# Mutating a nanobody around F13 of a viral glutaredoxin

A phenylalanine sits in a loop of this viral glutaredoxin, with two glutamates, a leucine and a lysine for neighbors. The binding site runs from there across a second, proline-containing loop and a strand bearing two more aromatic rings.

Target sequence: MKIEIYGIPEELFKCPGCIAAVDFCKSYSFDYEFIPVLIKDESPIGFRYDIERIDECKTRANKDTRPRQYPQIFVDDKWIGGYQTFKEKYEAGEL

Starting nanobody: QGQLVESGGGLVQPGGSLRLSCADAGDKSGLFFLAWYRQAPGKERELVARISDSGYIYYADFVKGRFTISRDNAKSTLYLQMNSLKPEDTAMYYCARIEVDLDAYYFHAYWGQGTRVTVSA

The two are predicted to dock like this:
């Protein structure tokens, strides 16, 4: 099972769903990749959105608009949605 | 929009302490963080510390445990306790509110006018 999590790194903002998704994967020893959509830079603010990763996420999810919520989770290249949907589908054996 | 007003700057000797304050009267709905930035003469503005609306804190590496960011939500006030001050800490210190815009995918920064900190023998 290949799990990819587009999300906001906790050292930049608190993203409870992102933290929960990572913790869920760790508790089951799943292999996962965390794909940051927010990255450090040298601007006066100190970070920026990774628009390329955000548009990649949109395209992979077959959506017309960029995500308004994170995390966005993929399992075996299929878009699942957020943490709650991922957890529910795993527990129902639907992944 | 609110206005950010800094205070507490001044002249101190190396090793001294200052406590900066920032009154923030702005509307704080949505996702945001509060931060202290500084700008020394001839240098670019740099992050000192930030605290998110959930209380998550980040410090720049040069702080090395010398400064503490905090806020008092009831008073809408952000603080920076600065200890063990060094001459290289001499700068204009700015309070900022950084608002997250997930519709446009950028950050909107609101800046105060700044308070001057001078560390010299």
């Amino acid at each position: 099972m290949k799990i990819e999590i587009y999300g906001i790194p906790e050292e930049l903002f608190k993203c409870p769903g992102c933290i929960a998704a990572v913790d869920f994967c760790k508790s089951y020893s799943f292999d996962y990749e965390f794909i940051p959509v927010l990255i450090k830079d040298e601007s006066p603010i100190g970070f920026r959105y990774d628009i390329e990763r955000i548009d990649e996420c949109k395209t992979r999810a077959n959506k017309d608009t960029r995500p308004r919520q994170y995390p966005q989770i993929f399992v075996d290249d299929k878009w699942i949605g957020g943490y709650q949907t991922f957890k529910e589908k795993y527990e129902a054996g639907e992944l | 929009q609110g206005q950010l007003v800094e205070s507490g700057g001044g002249l101190v000797q190396p090793g001294g302490s200052l406590r900066l304050s920032c009154a923030d009267a702005g509307d704080k709905s949505g996702l945001f963080f509060l931060a202290w930035y500084r700008q020394a003469p001839g240098k670019e503005r740099e992050l000192v510390a930030r605290i998110s609306d959930s209380g998550y804190i980040y410090y720049a590496d040069f702080v090395k445990g010398r400064f503490t960011i905090s806020r008092d939500n009831a008073k809408s006030t952000l603080y920076l306790q600065m200890n063990s001050l060094k001459p290289e800490d001499t700068a204009m210190y700015y309070c900022a509110r950084i608002e997250v815009d997930l519709d446009a995918y950028y950050f909107h920064a609101y800046w105060g006018q700044g308070t001057r900190v001078t560390v010299s023998a």

That phenylalanine is target F13, initially met by binder F33 in CDR1 and V100 in CDR3. Farther along CDR3, binder Y105 and F107 both contact target Y49. Every structure and outcome here is a computer prediction, and none has been measured. Each variant is compared with the parent sequence, meaning the best design so far, and all mutations are in the binder.

## L31M + F33S

This CDR1 pair is computed to be strongly favorable. Binder L31 has no steady partner, whereas M31 lies against target I8, F13 and K14. Serine at 33 gives up most of the old ring's contact with target F13 and F47. Meanwhile, binder D53 gains packing against target F13 and K14 and a hydrogen bond to the K14 backbone.

Removing the ring may let the F13 loop settle against flexible methionine and CDR2, though the two mutations cannot be credited separately. Both enter the parent sequence.

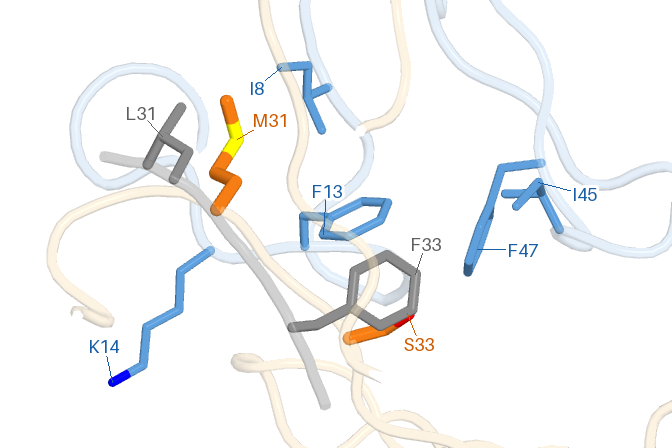
L31M + F33S beside target I8, F13, K14, I45 and F47, with old side chains gray, new ones orange and target residues blue. Each close-up shows one of several predicted models, with close polar atoms joined by dashes; the text counts only contacts that most of the models share.

## F32V + Y106M

The prediction is essentially unchanged. Binder residue 32 only grazes target F13, as phenylalanine or as valine. Residue 106 hydrogen-bonds to target Y49 through its own backbone, which methionine also provides. The parent sequence stays.

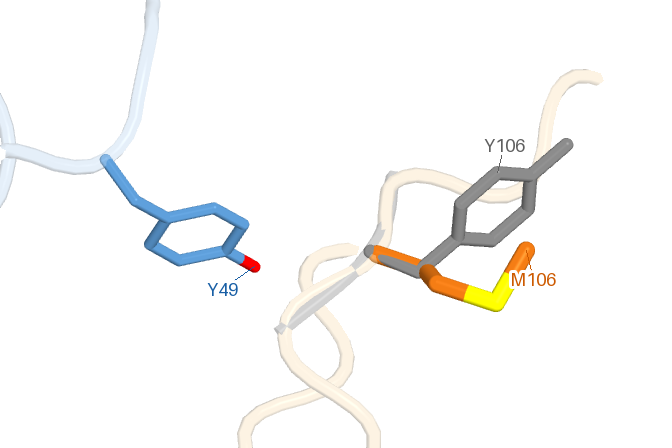
Y106M beside target Y49.

## S33F + Y56E

Together these are predicted to destabilize the complex greatly. The restored ring at 33 again meets target F13 and F47. In CDR2, E56 trades tyrosine's packing on target E11 and L12 for a salt bridge with K14. Binder M31 and D53 both stop packing against that lysine, and D53 also loses F13.

The new salt bridge apparently cannot make up for a poorer fit around the loop, and neither mutation is kept.

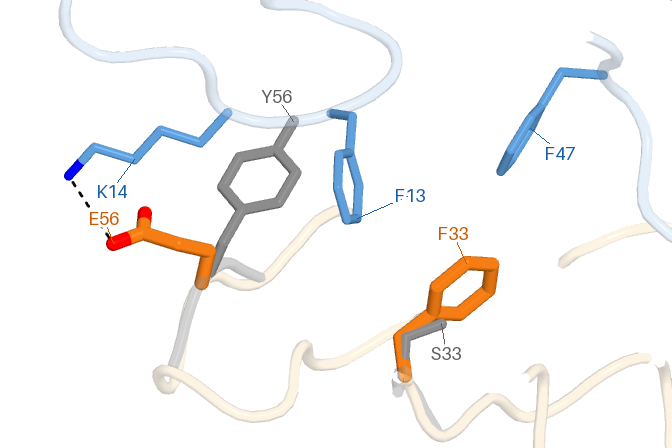
S33F + Y56E with target F13, K14 and F47, the old binder overlaid on the new pose.

## R50S + Y56D

This CDR2 variant is computed to be unfavorable. Binder R50 rests against target G46 and F47 and hydrogen-bonds to the G46 backbone, while the much shorter serine holds no lasting contact. D56 leaves target E11 and L12 for K14. The pose shifts, and binder framework residue Y37 loses its hydrogen bond to the target P44 backbone. Either mutation could be responsible, and both are dropped.

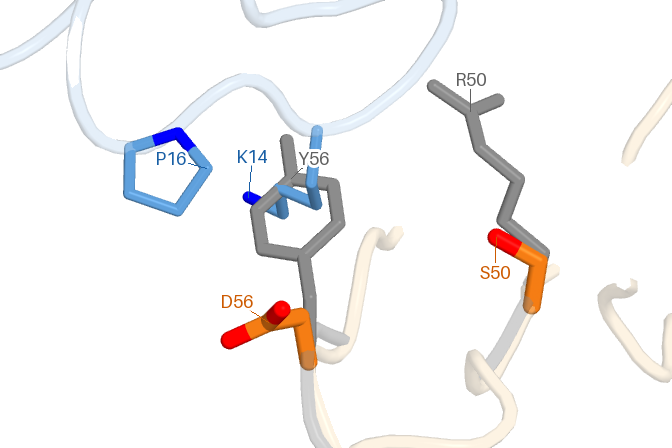
R50S + Y56D with target K14 and P16, the old binder overlaid on the new pose.

## D53W + Y56N

The model predicts this pair to be very harmful. Tryptophan at 53 still touches target K14 but lacks aspartate's hydrogen bond to its backbone and the contact with F13. N56 bonds to the target E10 backbone and keeps E11, but loses L12. A small hydrogen-bond acceptor may suit position 53 better than a bulky ring, although the lost tyrosine may matter too. The parent sequence is retained.

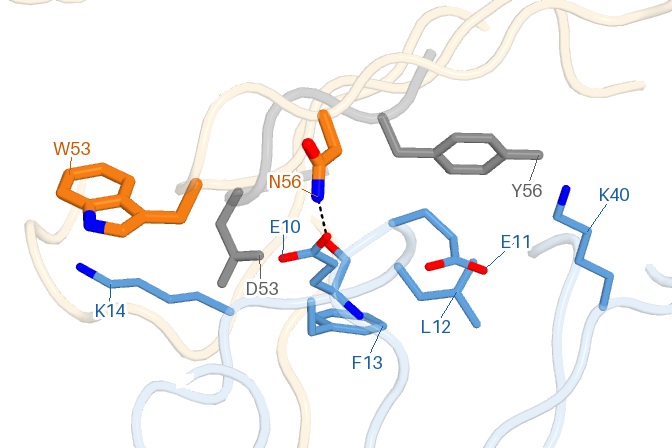
D53W + Y56N among target E10, E11, L12, F13, K14 and K40.

## S33L + Y105F

These mutations are predicted to destabilize the complex. Binder Y105 hydrogen-bonds to target Y70 and the P67 backbone. Phenylalanine keeps much of the packing, on target Y49, I54 and R66, but without a hydroxyl it makes neither bond.

Leucine at 33 touches target F13 and F47, and binder D53 again loses F13, as it does with phenylalanine at 33. Crowding and lost hydrogen bonds are both plausible costs, and the pair is set aside.

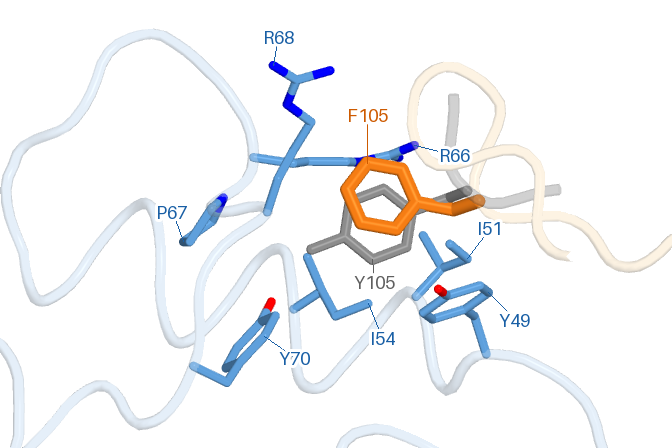
Y105F with target Y49, I51, I54, R66, P67, R68 and Y70.

## F32V + F107A

This combination is computed to be highly unfavorable. Binder F107 covers a largely hydrophobic patch formed by target L38, I45, F47, R48 and Y49. Alanine scarcely reaches it, and the neighboring backbone bond from binder Y106 to target Y49 disappears. Since V32 remains peripheral and is tolerated alongside Y106M, the missing ring at 107 is the likelier cause. Neither mutation is carried forward.

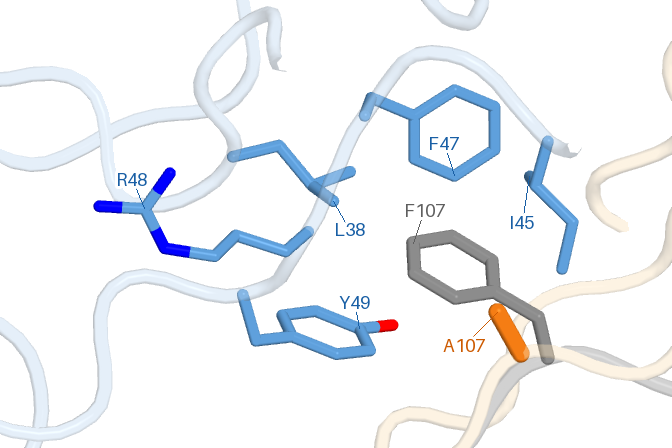
F107A facing target L38, I45, F47, R48 and Y49.

## Y58D

This single mutation is predicted to be helpful. Binder Y58 has no consistent contact, while aspartate forms a salt bridge with target K40. Binder R50 also gains a hydrogen bond to the target I45 backbone, and S33 now packs against target F47. Placing a negative charge near the lysine is the probable benefit. D58 joins the parent sequence.

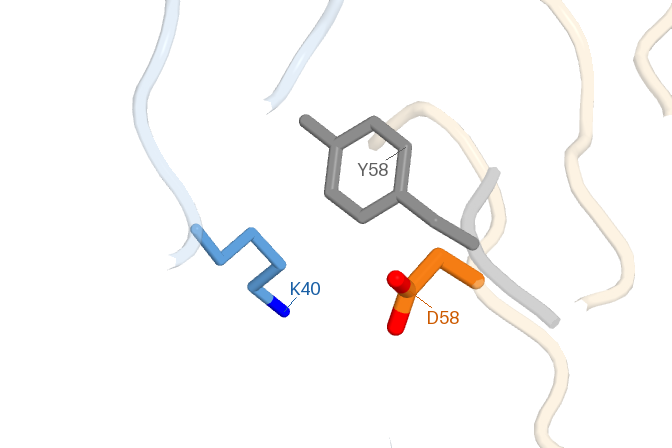
Y58D beside target K40.

## S54A + V100L

The pair is predicted to stabilize the complex. Position 54 exchanges a hydrogen bond to the target E10 backbone and contact with K14 for packing against F13. The longer leucine at 100 keeps target F13 and also reaches L38. Nearby, binder S52 gains contact with target F13 and a hydrogen bond to the L12 backbone.

A more complete enclosure of F13 seems to outweigh the lost bond, though each mutation's share is unknown. Both pass into the parent sequence.

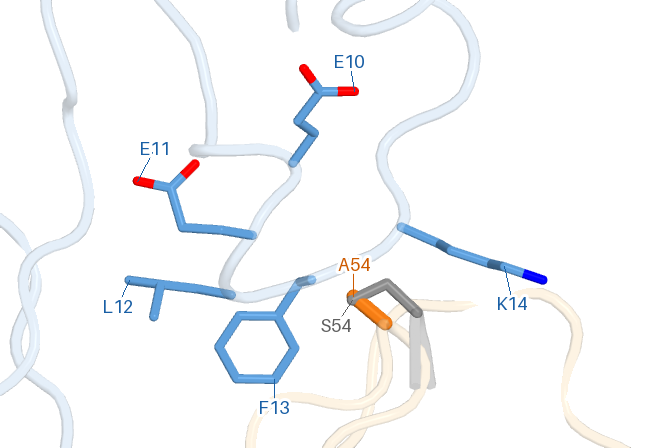
S54A along target E10, E11, L12, F13 and K14.

## R50D

Reversing this charge is computed to be strongly unfavorable. In the parent sequence, binder R50 hydrogen-bonds to the backbone of target P44 and I45 and lies against F47. Aspartate does none of this. Backbone carbonyls need a donor, and a short carboxylate offers neither that nor arginine's reach, which probably explains the result. R50 stays.

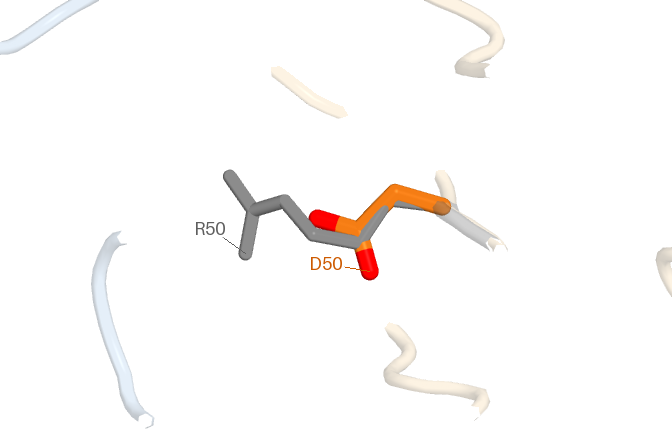
R50D with the old binder overlaid on the new pose and no target residue near enough to draw.

## S33W

Tryptophan here is predicted to be very harmful. Binder S33 touches target F13, and W33 adds F47. However, binder S52 loses target F13, L100 loses target L38, and R50 comes close to the like charge of target K40. As a lone mutation, this is the clearest sign that bulk at 33 disturbs its neighbors. Serine is retained.

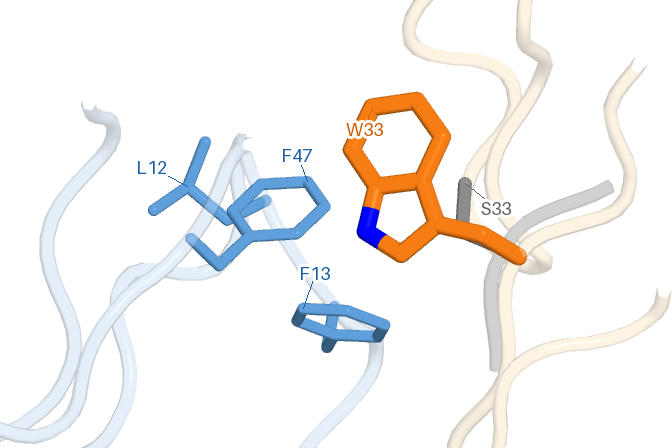
S33W against target L12, F13 and F47.

## R50E

Glutamate is predicted to destabilize the complex severely. Though longer than aspartate, it also keeps none of arginine's contacts with target P44, I45 and F47. The binder shifts, losing the bonds from its Y37 and S52 to the backbone of target P44 and L12, respectively. Extra length evidently does not rescue an acid here, and the parent sequence stands.

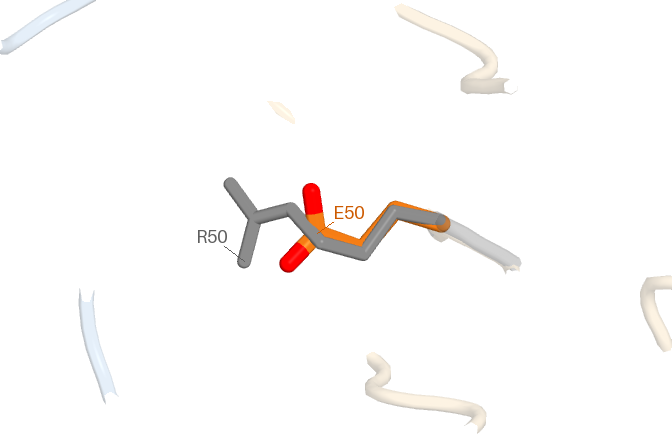
R50E with the old binder overlaid on the new pose and no target residue within drawing range.

## L100M + Y106A

These mutations are predicted to be harmless, with no clear gain. Methionine at 100 keeps leucine's contacts with target F13 and L38 and adds Y49, while binder F107 loses target R48. A106 preserves the backbone bond to target Y49, suggesting that its ring is dispensable. The parent sequence is unchanged.

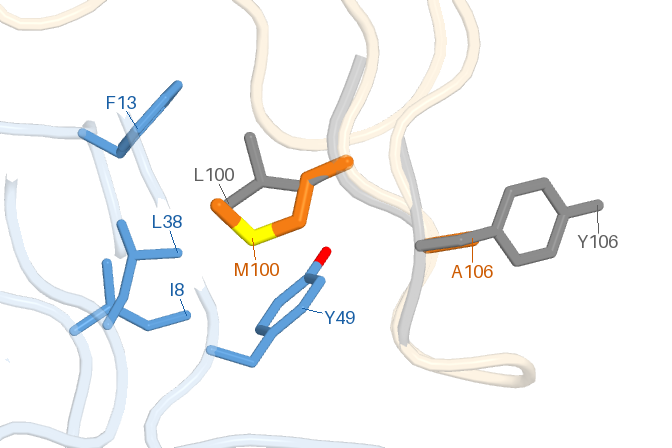
L100M + Y106A with target I8, F13, L38 and Y49.

## Y56F + Y106R

The computed effect is about neutral. Binder F56 loses tyrosine's hydrogen bond to target K40 but still packs against L12, K40 and F47, so the ring appears to matter more than the hydroxyl. Arginine at 106 makes the usual backbone bond to target Y49. Neither is adopted.

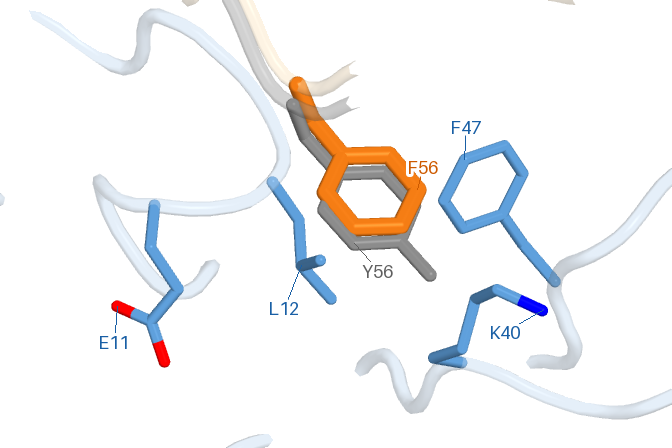
Y56F beside target E11, L12, K40 and F47.

## R50F + I98L

This variant is computed to be far less favorable than the parent sequence. F50 packs against target L12 and F47 but cannot supply arginine's hydrogen bonds. L98 keeps target I45 and adds F13 and F47, while binder S52 loses its hold on target L12 and F13. Added hydrophobic contact seems a poor substitute for those polar interactions, though I98L is not tested alone. Both are discarded.

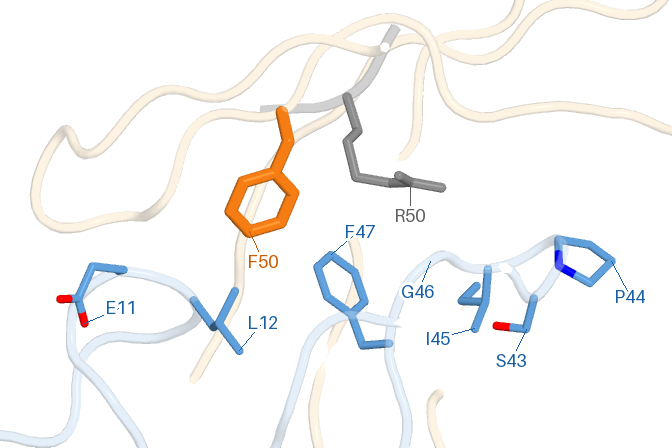
R50F with target E11, L12 and the stretch from S43 to F47.

## A54W + Y56I

A large destabilization is predicted. W54 leaves target F13 for K14 and I19. I56 touches target E11 in place of L12, K40 and F47. Binder S52 and D53 also lose target F13, so CDR2 appears to loosen around that ring, whether from bulk at 54, the missing aromatic at 56, or both. The parent sequence remains.

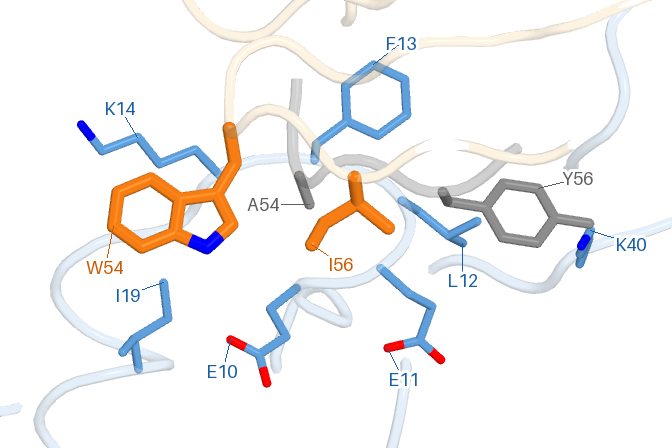
A54W + Y56I with target E10 through K14, I19 and K40.

## S33A + Y106G

This pair is predicted to make little difference. Alanine at 33 touches target F13 as serine does, although binder L100 loses target L38. Even glycine at 106 maintains the backbone bond to target Y49. Small size, more than a hydroxyl, seems to be what position 33 needs. The parent sequence is kept.

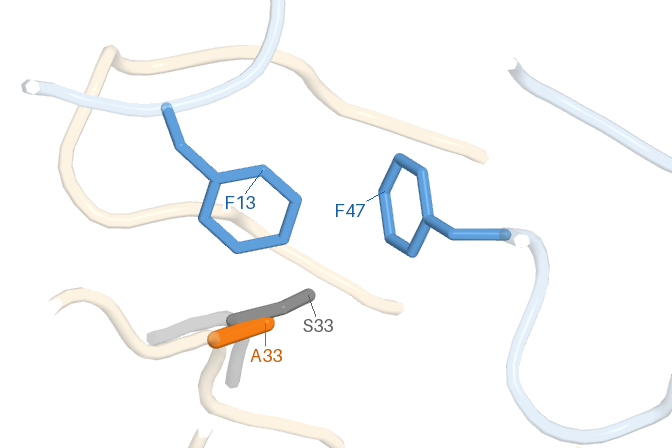
S33A beside target F13 and F47.

## L31M + F33S + S54A + Y58D + V100L

The best design carries these five mutations. It is predicted to bind far better than the starting nanobody, and its interface is modelled with confidence.

Final sequence: QGQLVESGGGLVQPGGSLRLSCADAGDKSGMFSLAWYRQAPGKERELVARISDAGYIDYADFVKGRFTISRDNAKSTLYLQMNSLKPEDTAMYYCARIELDLDAYYFHAYWGQGTRVTVSA

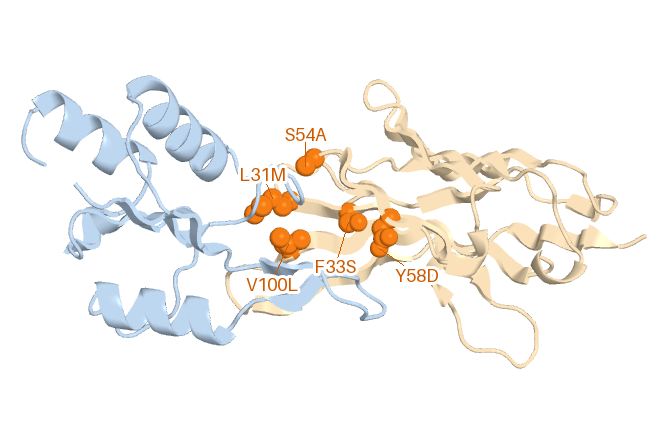
The final complex, with the target pale blue, the binder pale orange and the side chains that differ from the start as orange spheres.

## What this target wants from a binder

Around target F13, the predictions favor a close fit from several modest side chains: binder M31, S52, D53 and A54, with leucine or methionine at 100. Position 33 does best as serine or alanine. Every variant introducing phenylalanine, leucine or tryptophan there fares worse, as do the pairs placing tryptophan at 53 or 54.

At the target's P44 loop, they favor arginine at binder 50, a long donor that reaches the backbone. Acids there are especially costly. Nearby, they prefer an aromatic ring at 56 and aspartate at 58, although the salt bridge from D58 to target K40 is not a steady contact in the final model.

Around target Y49, they favor keeping binder F107 on the hydrophobic patch and Y105 with its hydrogen-bonding hydroxyl, both inferred from paired mutations. Binder 106 contributes through its backbone and tolerates very different side chains. Across the site, the predictions argue against bulk that gains contacts for one residue while displacing those of its neighbors.